Shaping a nanobody against a Bacillota helix-turn-helix type 11 domain-containing protein

The starting design is a 117-residue nanobody (VHH) that lays its three CDR loops and part of its framework against the helices of this target. Every structure and binding effect described here is predicted by a model, and none is an experimental finding.

Target sequence: MACKKNSIIAVLKILESNTDEQHPMTQTKIADWIADAKGCCDRKTVGRNIRFLQDLGYPIVKTPKGFYLSMKKFSLEEAEFIQKAILAANGKSGEEKSELAERLQKILYRIYLREYKEEL

Starting nanobody: QVQLQESGGGLVQPGGSLRLSCAASGFFGYILSMRWYRQAPGEEREFVAFILVLINAENYADSVKGRFTISRDNGKNTLYLQMNSLKPEDTAVYFCVARRISDGKSWGQGTQVTVSS

Predicted structure:
Amino acid sequence: MACKKNSIIAVLKILESNTDEQHPMTQTKIADWIADAKGCCDRKTVGRNIRFLQDLGYPIVKTPKGFYLSMKKFSLEEAEFIQKAILAANGKSGEEKSELAERLQKILYRIYLREYKEEL
Amino acid sequence: QVQLQESGGGLVQPGGSLRLSCAASGFFGYILSMRWYRQAPGEEREFVAFILVLINAENYADSVKGRFTISRDNGKNTLYLQMNSLKPEDTAVYFCVARRISDGKSWGQGTQVTVSS
Repeated sequence: MACKKNSIIAVLKILESNTDEQHPMTQTKIADWIADAKGCCDRKTVGRNIRFLQDLGYPIVKTPKGFYLSMKKFSLEEAEFIQKAILAANGKSGEEKSELAERLQKILYRIYLREYKEEL
Repeated sequence: QVQLQESGGGLVQPGGSLRLSCAASGFFGYILSMRWYRQAPGEEREFVAFILVLINAENYADSVKGRFTISRDNGKNTLYLQMNSLKPEDTAVYFCVARRISDGKSWGQGTQVTVSS
């Protein structure tokens, strides 16, 4: 039990910010990144955290080259629509809207739809 | 650190066109956005154009709308500013700016654009 209990959040943040279909990460590489920041983390802890995140409905996809986070809470097309609407709106300068769009984009990268089956 | 290098400035007559380029290197992680600013002698720095890198959303200052176009090569770290119908008021040093998700802004050194008869 070498890692702190917040390592599941670290795993999720790494997947959100550093992975996509073209750039998966192995459990070992994720563990190395966490160990650099926290001084410890092993591959098995990362594996358990990934499994738990998948059970919670995070769309983490396993490939032969590692794991990546797919399907955000907004699709890329939906995020584009929202951002274009903000940039087109009246009432703020172009620079002000650009700053807002940047702040929103940081949120959109971290929001994904939870997939759950209808069980009713 | 991150390195931004602008090019493509120069002297042009009113009504002419220029295309500025900004090459980015040394970036780690995702680039969130890129921008063009300009500064005329004795003036404050002015916003010109903005692009969100991933989702093809753009924005312009009112003074350049319809004349300037910001663009970016997908998969490459090069930003462009196509400047058409140039006016003497567009004379300035033009700066490229990049922002990563985790960091503040990084600025280029600037490239001079001079619009004169």

Numbering runs sequentially along each chain rather than following an antibody scheme. At the start, the binder's Arg35 and Arg99 form salt bridges with the target's Glu99 and Glu102. CDR2 lays hydrophobic side chains across target residues from Leu76 to Tyr109, while the framework's Tyr37 and Phe47 meet the target's Glu95. Each variant is made from the running best and compared with it. Substitutions are always in the binder.

1. Might F50P+I101V make a weaker binder? Phe50 in CDR2 rests against the target's Leu87, Ser98, Ala101 and Glu102, and Ile101 in CDR3 against its Tyr109. Yes, a far weaker one is predicted, so the starting design stays. The variant cannot be placed reliably on the target. Both side chains shrink, and proline may also distort the strand leading into CDR2.

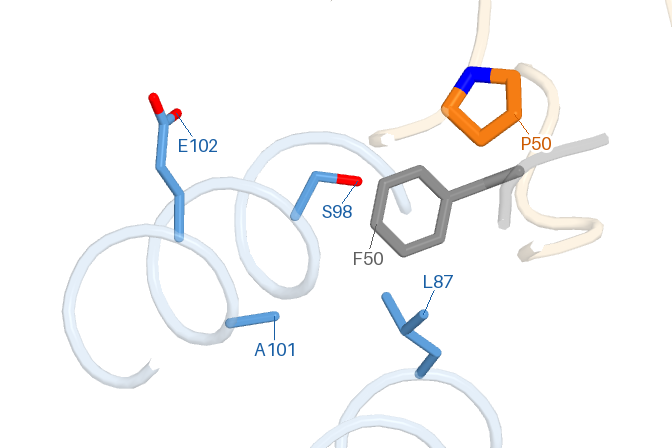
The F50P site with target Leu87, Ser98, Ala101 and Glu102, showing the old side chain in gray, the new in orange and the target's residues in blue. These views use one predicted model apiece and draw its polar contacts as dashes; only those that persist from model to model count as bonds in the text.

2. What does L32F+F50W do to the strength of the complex? Leu32 in CDR1 lies against the target's Glu102, Gln105 and Lys106, and Phe50 occupies the patch by its Leu87. The pair is predicted to weaken it greatly and is dropped. No dependable pose emerges, though larger rings at two already packed positions could plausibly crowd the interface.

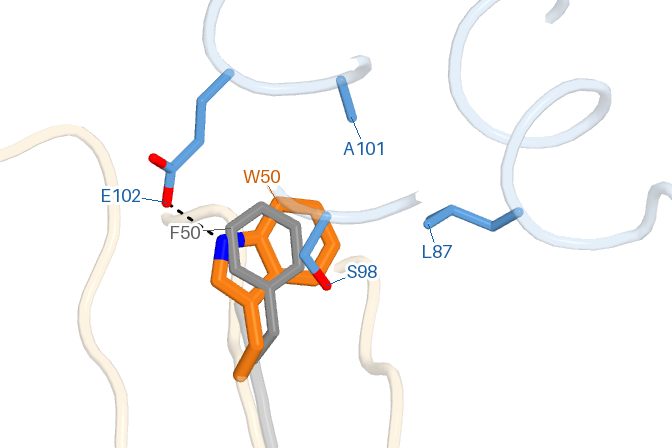
F50W beside target Leu87, Ser98, Ala101 and Glu102.

3. What is the verdict on L32I+I55N? Leu32 meets the target's Glu102, Gln105 and Lys106, while Ile55 in CDR2 covers its Leu76, Glu80 and Gln83. The predicted effect is detrimental, and the starting design stands. With the pose uncertain, contacts offer no explanation, although asparagine gives up nonpolar surface.

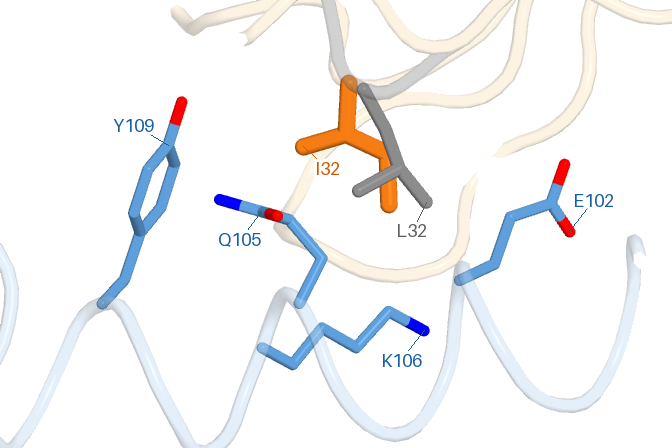
L32I beside target Glu102, Gln105, Lys106 and Tyr109.

4. Is Y30S+L52F+E58T a better, worse or equivalent binder? Tyr30 in CDR1 leans on the target's Ser17 and Asn18. In CDR2, Leu52 contacts the target's Gln83 and Gln105, and Glu58 grazes its Leu87. The prediction is a worse binder, so nothing carries forward. The placement is again unreliable, and no single substitution can be blamed.

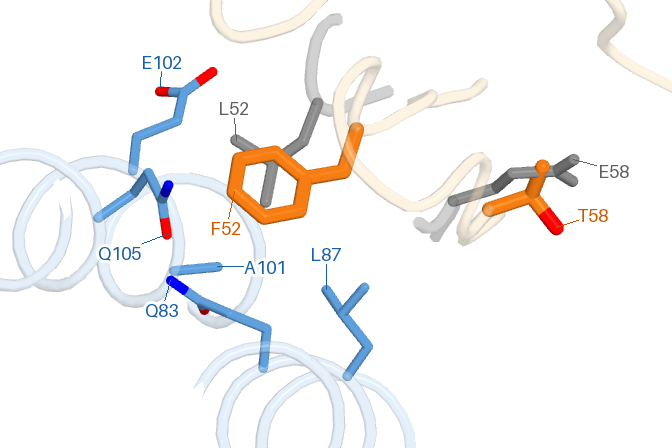
L52F and E58T with target Gln83, Leu87, Ala101, Glu102 and Gln105.

5. Could Y30S+L54R weaken binding? Tyr30 sits on the target's Ser17 and Asn18, and Leu54 in CDR2 on its Leu76 and Tyr109. No, binding is predicted to be stronger, and this becomes the running best. The pose shifts and Ser30 makes no lasting contact, but Arg54 hydrogen-bonds to the target's Ser17 backbone and Tyr109 and lies along its Gln105. A long hydrogen-bond donor probably suits this partly polar site, perhaps using room that Tyr30 vacates.

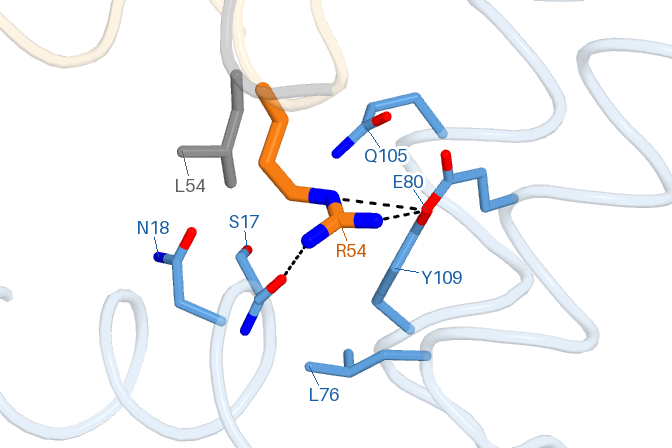
L54R, with the old binder overlaid on the new pose, near target Ser17, Asn18, Leu76, Glu80, Gln105 and Tyr109.

6. How does L32N+L52F affect the strength of the complex? Leu32 now touches the target's Glu102 and Gln105, and Leu52 its Gln83 and Glu102. The model predicts a weaker complex, and the pair is set aside. In a shifted pose, Phe52 adds the target's Ala101 and Gln105, but Asn32 only brushes the surface and Phe50 leaves the target's Leu87. The lost packing may outweigh the gain here.

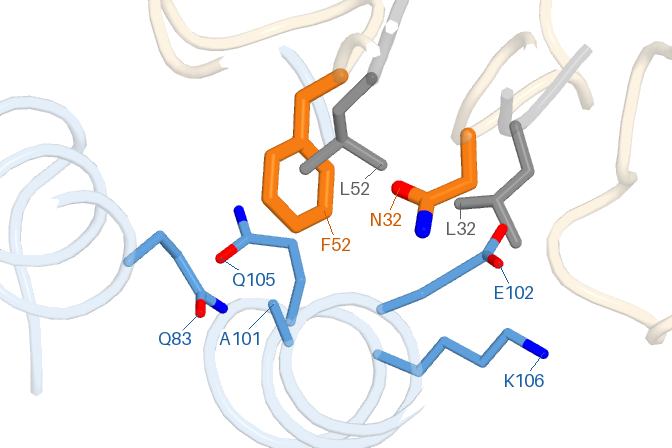
L52F and L32N with target Gln83, Ala101, Glu102, Gln105 and Lys106.

7. How should G29D+S33T+L52F be judged? In CDR1, Gly29 has no regular partner and Ser33 hydrogen-bonds to the target's Glu102; Leu52 touches the target's Gln83 and Glu102. The set is predicted to be beneficial and becomes the running best. Asp29 forms a salt bridge with the target's Lys29, Thr33 keeps the hydrogen bond, and Phe52 spans the target's Gln83, Ala101 and Gln105. The binder's Phe27 also settles on the target's Asp32 and Trp33. A new CDR1 anchor may be what distinguishes this from the earlier Phe52 variants.

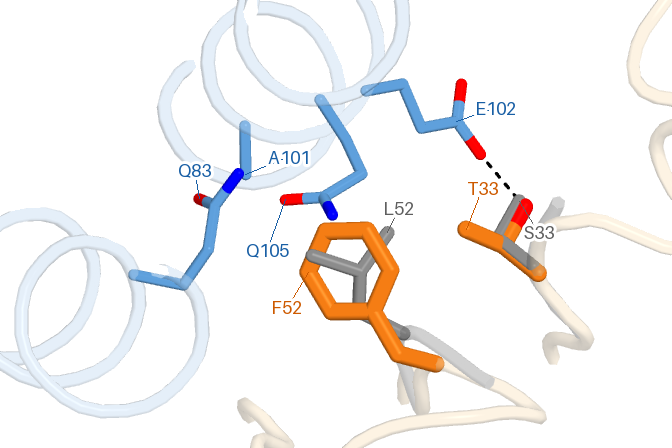
L52F and S33T, with the old binder overlaid on the new pose, near target Gln83, Ala101, Glu102 and Gln105.

8. Does N56G+E58T give a better, worse or equivalent binder? Asn56 in CDR2 packs against the target's Glu80 and makes a backbone hydrogen bond to its Lys84, while Glu58 skims its Leu87. It gives a worse one in the model and is not kept. Gly56 loses both contacts, and Thr58 remains peripheral. Glycine's flexibility may loosen the loop.

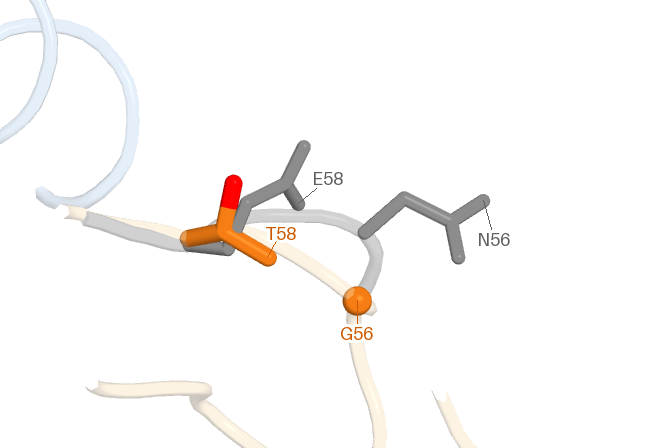
N56G and E58T, with the old binder overlaid on the new pose and no target residue near enough to draw.

9. Would L32N+I101Y leave the binder weaker? Leu32 contacts the target's Glu102, Gln105, Lys106 and Tyr109, whereas Ile101 now touches only its Ser17. It is predicted to be stronger, in fact, and takes over as the running best. Asn32 hydrogen-bonds to the target's Gln105, Tyr101 covers its Ser17, Asn18 and Trp33, and Arg54 gains a hydrogen bond to its Asn18. The broad ring probably fills space that isoleucine cannot. Asn32, part of a setback in variant 6, seems to depend on its surroundings.

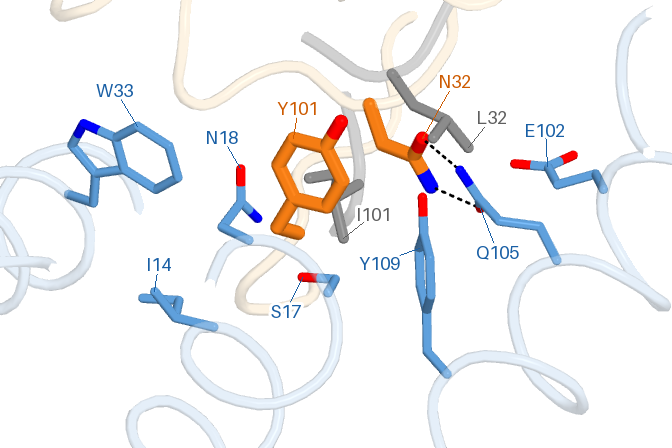
I101Y and L32N with target Ile14, Ser17, Asn18, Trp33, Glu102, Gln105 and Tyr109.

10. What happens to the strength of the complex with G26Y+F52L? Gly26 in CDR1 hardly reaches the target's Asp36, while Phe52 spreads over its Gln83, Leu87, Ala101, Glu102 and Gln105. Predicted strength falls, so the running best is unchanged. Tyr26 adds little, and Leu52 retains only the target's Gln83. In this pose, a ring appears better able to bridge the two helices.

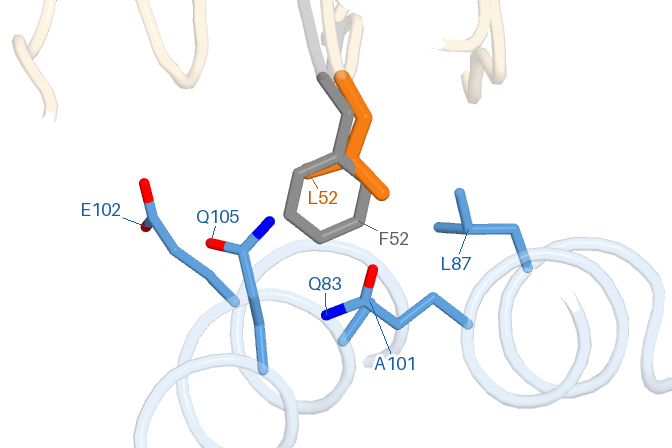
F52L with target Gln83, Leu87, Ala101, Glu102 and Gln105.

11. What verdict does E58T+S102T receive? Glu58 lies at the fringe of the target's Leu87, and Ser102 in CDR3 touches its Ile14. The pair is beneficial by prediction and becomes the running best. Thr102 contacts both Ala10 and Ile14 of the target, so its extra methyl group probably suits this nonpolar spot. Thr58 still makes little contact and also appears in two rejected variants, leaving its role unclear.

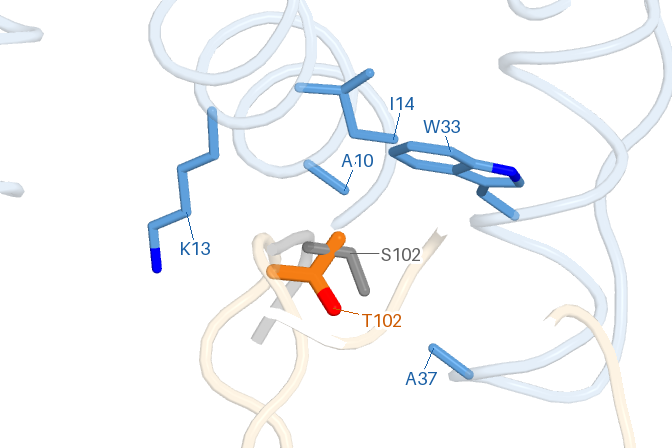
S102T with target Ala10, Lys13, Ile14, Trp33 and Ala37.

12. Is the binder better, worse or equivalent with R100M+Y101L? Arg100 in CDR3 rests on the target's Ala37, and Tyr101 on its Ser17, Asn18 and Trp33. It is predicted to be much worse, and both substitutions are discarded. Met100 finds no stable partner, and Leu101 keeps only the target's Trp33. Hydrophobicity alone seems a poor replacement for tyrosine's reach.

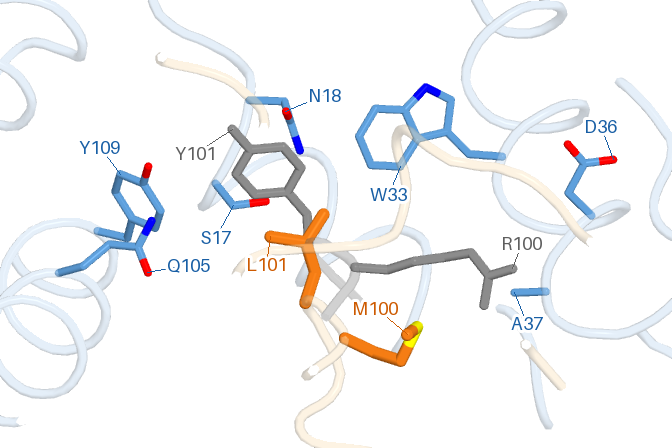
Y101L and R100M with target Ser17, Asn18, Trp33, Asp36, Ala37, Gln105 and Tyr109.

13. Might R35H+R54P+N59S reduce binding? Arg35, at the end of CDR1, pairs with the target's Glu102, and Asn59 in CDR2 touches its Leu87. Arg54 now hydrogen-bonds to the target's Ser17 backbone, Asn18 and Tyr109 and forms a salt bridge with its Glu80. Yes, predicted binding drops sharply, and the running best holds. The pose moves: His35 hydrogen-bonds to the target's Ser98 and Ser59 to its Gly94 backbone, while Pro54 scarcely reaches its Glu80. These neutral contacts probably cannot replace the arginines' charge pairing.

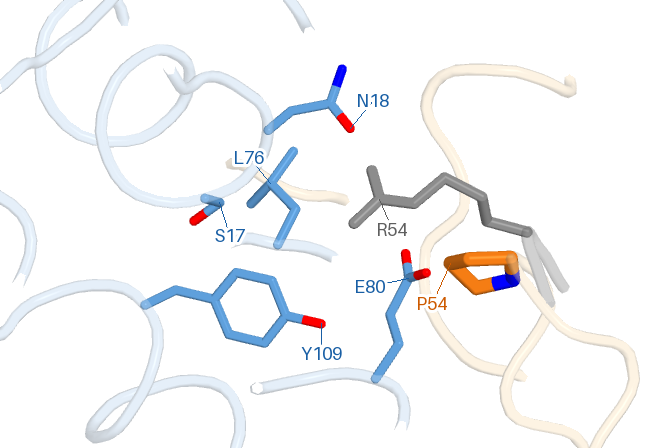
R54P with target Ser17, Asn18, Leu76, Glu80 and Tyr109.

14. What does R35I+F50D do to the complex? Arg35 holds its salt bridge to the target's Glu102, and Phe50 lies on its Leu87 and Ser98. The pair severely weakens the modelled complex and is rejected. Ile35 loses touch with the target, and Asp50 offers only a hydrogen bond to its Ser98. Removing a positive charge and adding a negative one likely suits this acidic helix poorly.

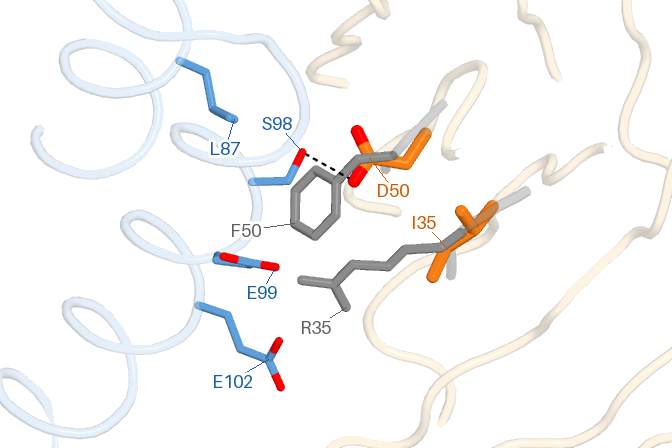
F50D and R35I with target Leu87, Ser98, Glu99 and Glu102.

15. And the verdict on R54Q+Y101Q? Arg54 links the target's Ser17, Asn18, Glu80 and Tyr109, and Tyr101 covers its Ser17, Asn18 and Trp33. The predicted effect is strongly detrimental, so neither is retained. Gln101 still meets the target's Asn18 and Trp33 and gains hydrogen bonds to its Lys106, but Gln54 holds nothing consistently. Polarity without arginine's length and charge appears insufficient at position 54.

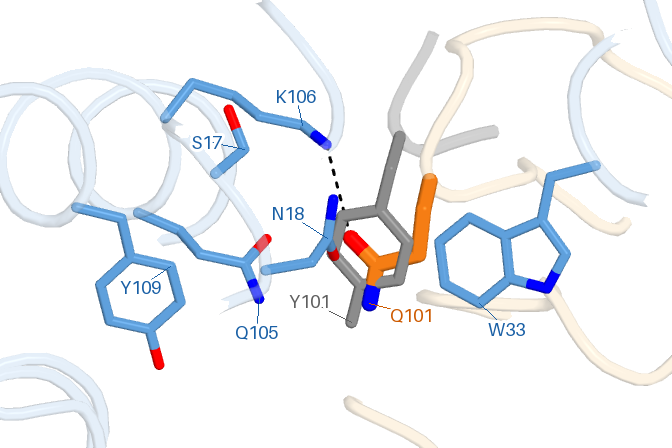
Y101Q with target Ser17, Asn18, Trp33, Gln105, Lys106 and Tyr109.

16. Does A57I+T102S bind better, worse or equally well? Ala57 in CDR2 just brushes the target's Lys84 and Leu87, and Thr102 sits on its Ala10 and Ile14. It is expected to bind far worse and goes no further. Ile57 gains the target's Glu80 and Lys84, but Ser102 loses both nonpolar partners, and Phe50 and Arg54 each lose a contact. Added bulk may displace CDR2 while the missing methyl group loosens CDR3.

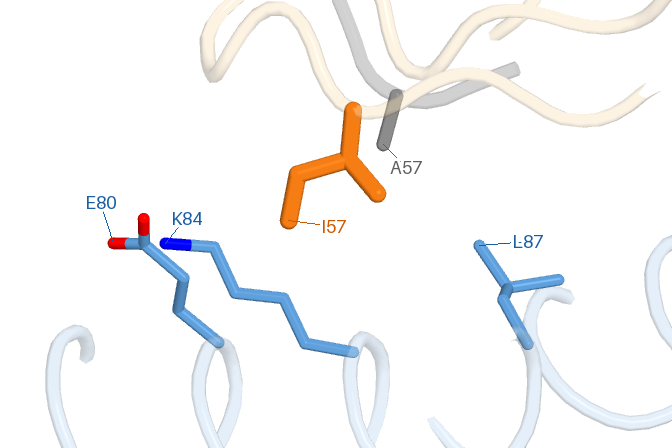
A57I with target Glu80, Lys84 and Leu87.

17. Could R54T+A57I make for a weaker binder? Arg54 ties together the target's Ser17, Asn18, Glu80 and Tyr109, while Ala57 sits at the edge of its Lys84 and Leu87. Yes, the prediction is far weaker, leaving the running best in place. Thr54 seems too short to reach any partner. Ile57 touches the target's Lys84, but Phe50 again comes off its Leu87, consistent with crowding.

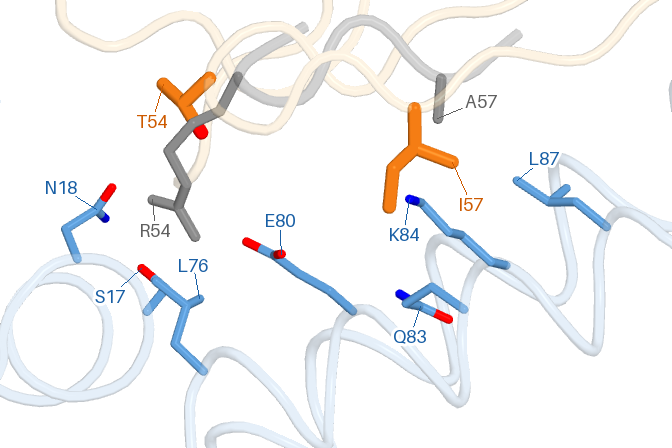
R54T and A57I with target Ser17, Asn18, Leu76, Glu80, Gln83, Lys84 and Leu87.

18. How does the complex fare with M34E+R100T+D103G? Met34 in CDR1 makes no sustained target contact. Arg100 touches the target's Ala37, and Asp103 in CDR3 forms salt bridges with its Lys13 and Lys106. The complex is predicted to weaken markedly, and the set is dropped. Gly103 loses both bridges, and Thr100 only grazes the target's Ala37. Glu34 gains no partner and, at a position usually buried in nanobodies, may destabilize the fold.

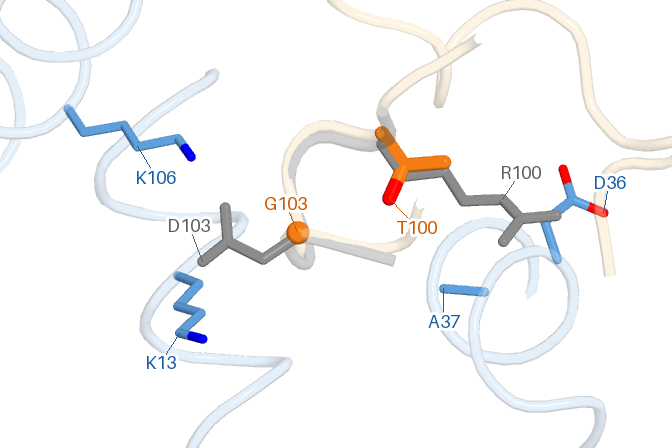
R100T and D103G with target Lys13, Asp36, Ala37 and Lys106.

19. What is the verdict on R54M+R100F+D103E? Arg54 engages the target's Ser17, Asn18, Glu80 and Tyr109, Arg100 its Ala37, and Asp103 its Lys13 and Lys106. The set is predicted to be highly detrimental and is not adopted. Glu103 preserves both salt bridges and Phe100 contacts the target's Asp36 and Ala37, but Met54 makes no lasting contact. Losing the arginine's polar network is a likely cause, though the binder's Gln1 and Phe27 also lose hydrogen bonds to the target's Asp36.

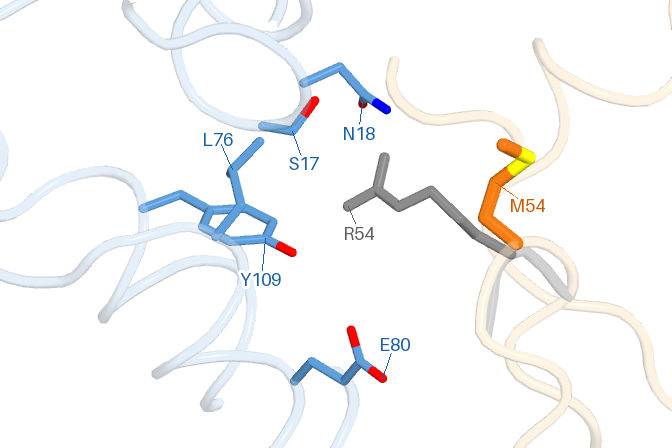
R54M with target Ser17, Asn18, Leu76, Glu80 and Tyr109.

The best design overall is variant 11, which carries G29D+Y30S+L32N+S33T+L52F+L54R+E58T+I101Y+S102T. It is predicted to bind far better than the start, with a confidently modelled interface.

Final nanobody: QVQLQESGGGLVQPGGSLRLSCAASGFFDSINTMRWYRQAPGEEREFVAFIFVRINATNYADSVKGRFTISRDNGKNTLYLQMNSLKPEDTAVYFCVARRYTDGKSWGQGTQVTVSS

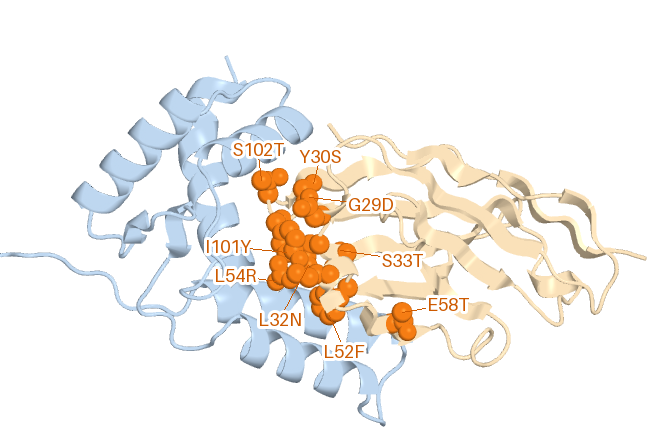
The whole final complex, with the target in pale blue, the binder in pale orange and side chains that differ from the start as orange spheres.

Because every variant combines substitutions, the preferences at single positions are inferences. The predictions favor a binder whose charges complement the target's. That means Arg54 for the target's Glu80 and neighboring hydrogen-bond partners, Arg35 and Arg99 for its Glu102, Asp29 for its Lys29, and an acid at 103 for its Lys13 and Lys106.

They also favor aromatic rings on the helix surfaces: Phe50 and Phe52 around the target's Leu87, and Phe27 and Tyr101 at its Trp33. Smaller binder residues complete the fit, with Thr102 on the target's Ala10 and Ile14, Thr33 hydrogen-bonded to its Glu102, and Asn32 to its Gln105.

The predictions argue against replacing the binder's Arg35, Phe50, Arg54, Arg100 or Tyr101, enlarging Ala57, or putting glycine at 56 or 103. An added contact is no reason to keep a substitution if it costs these established ones.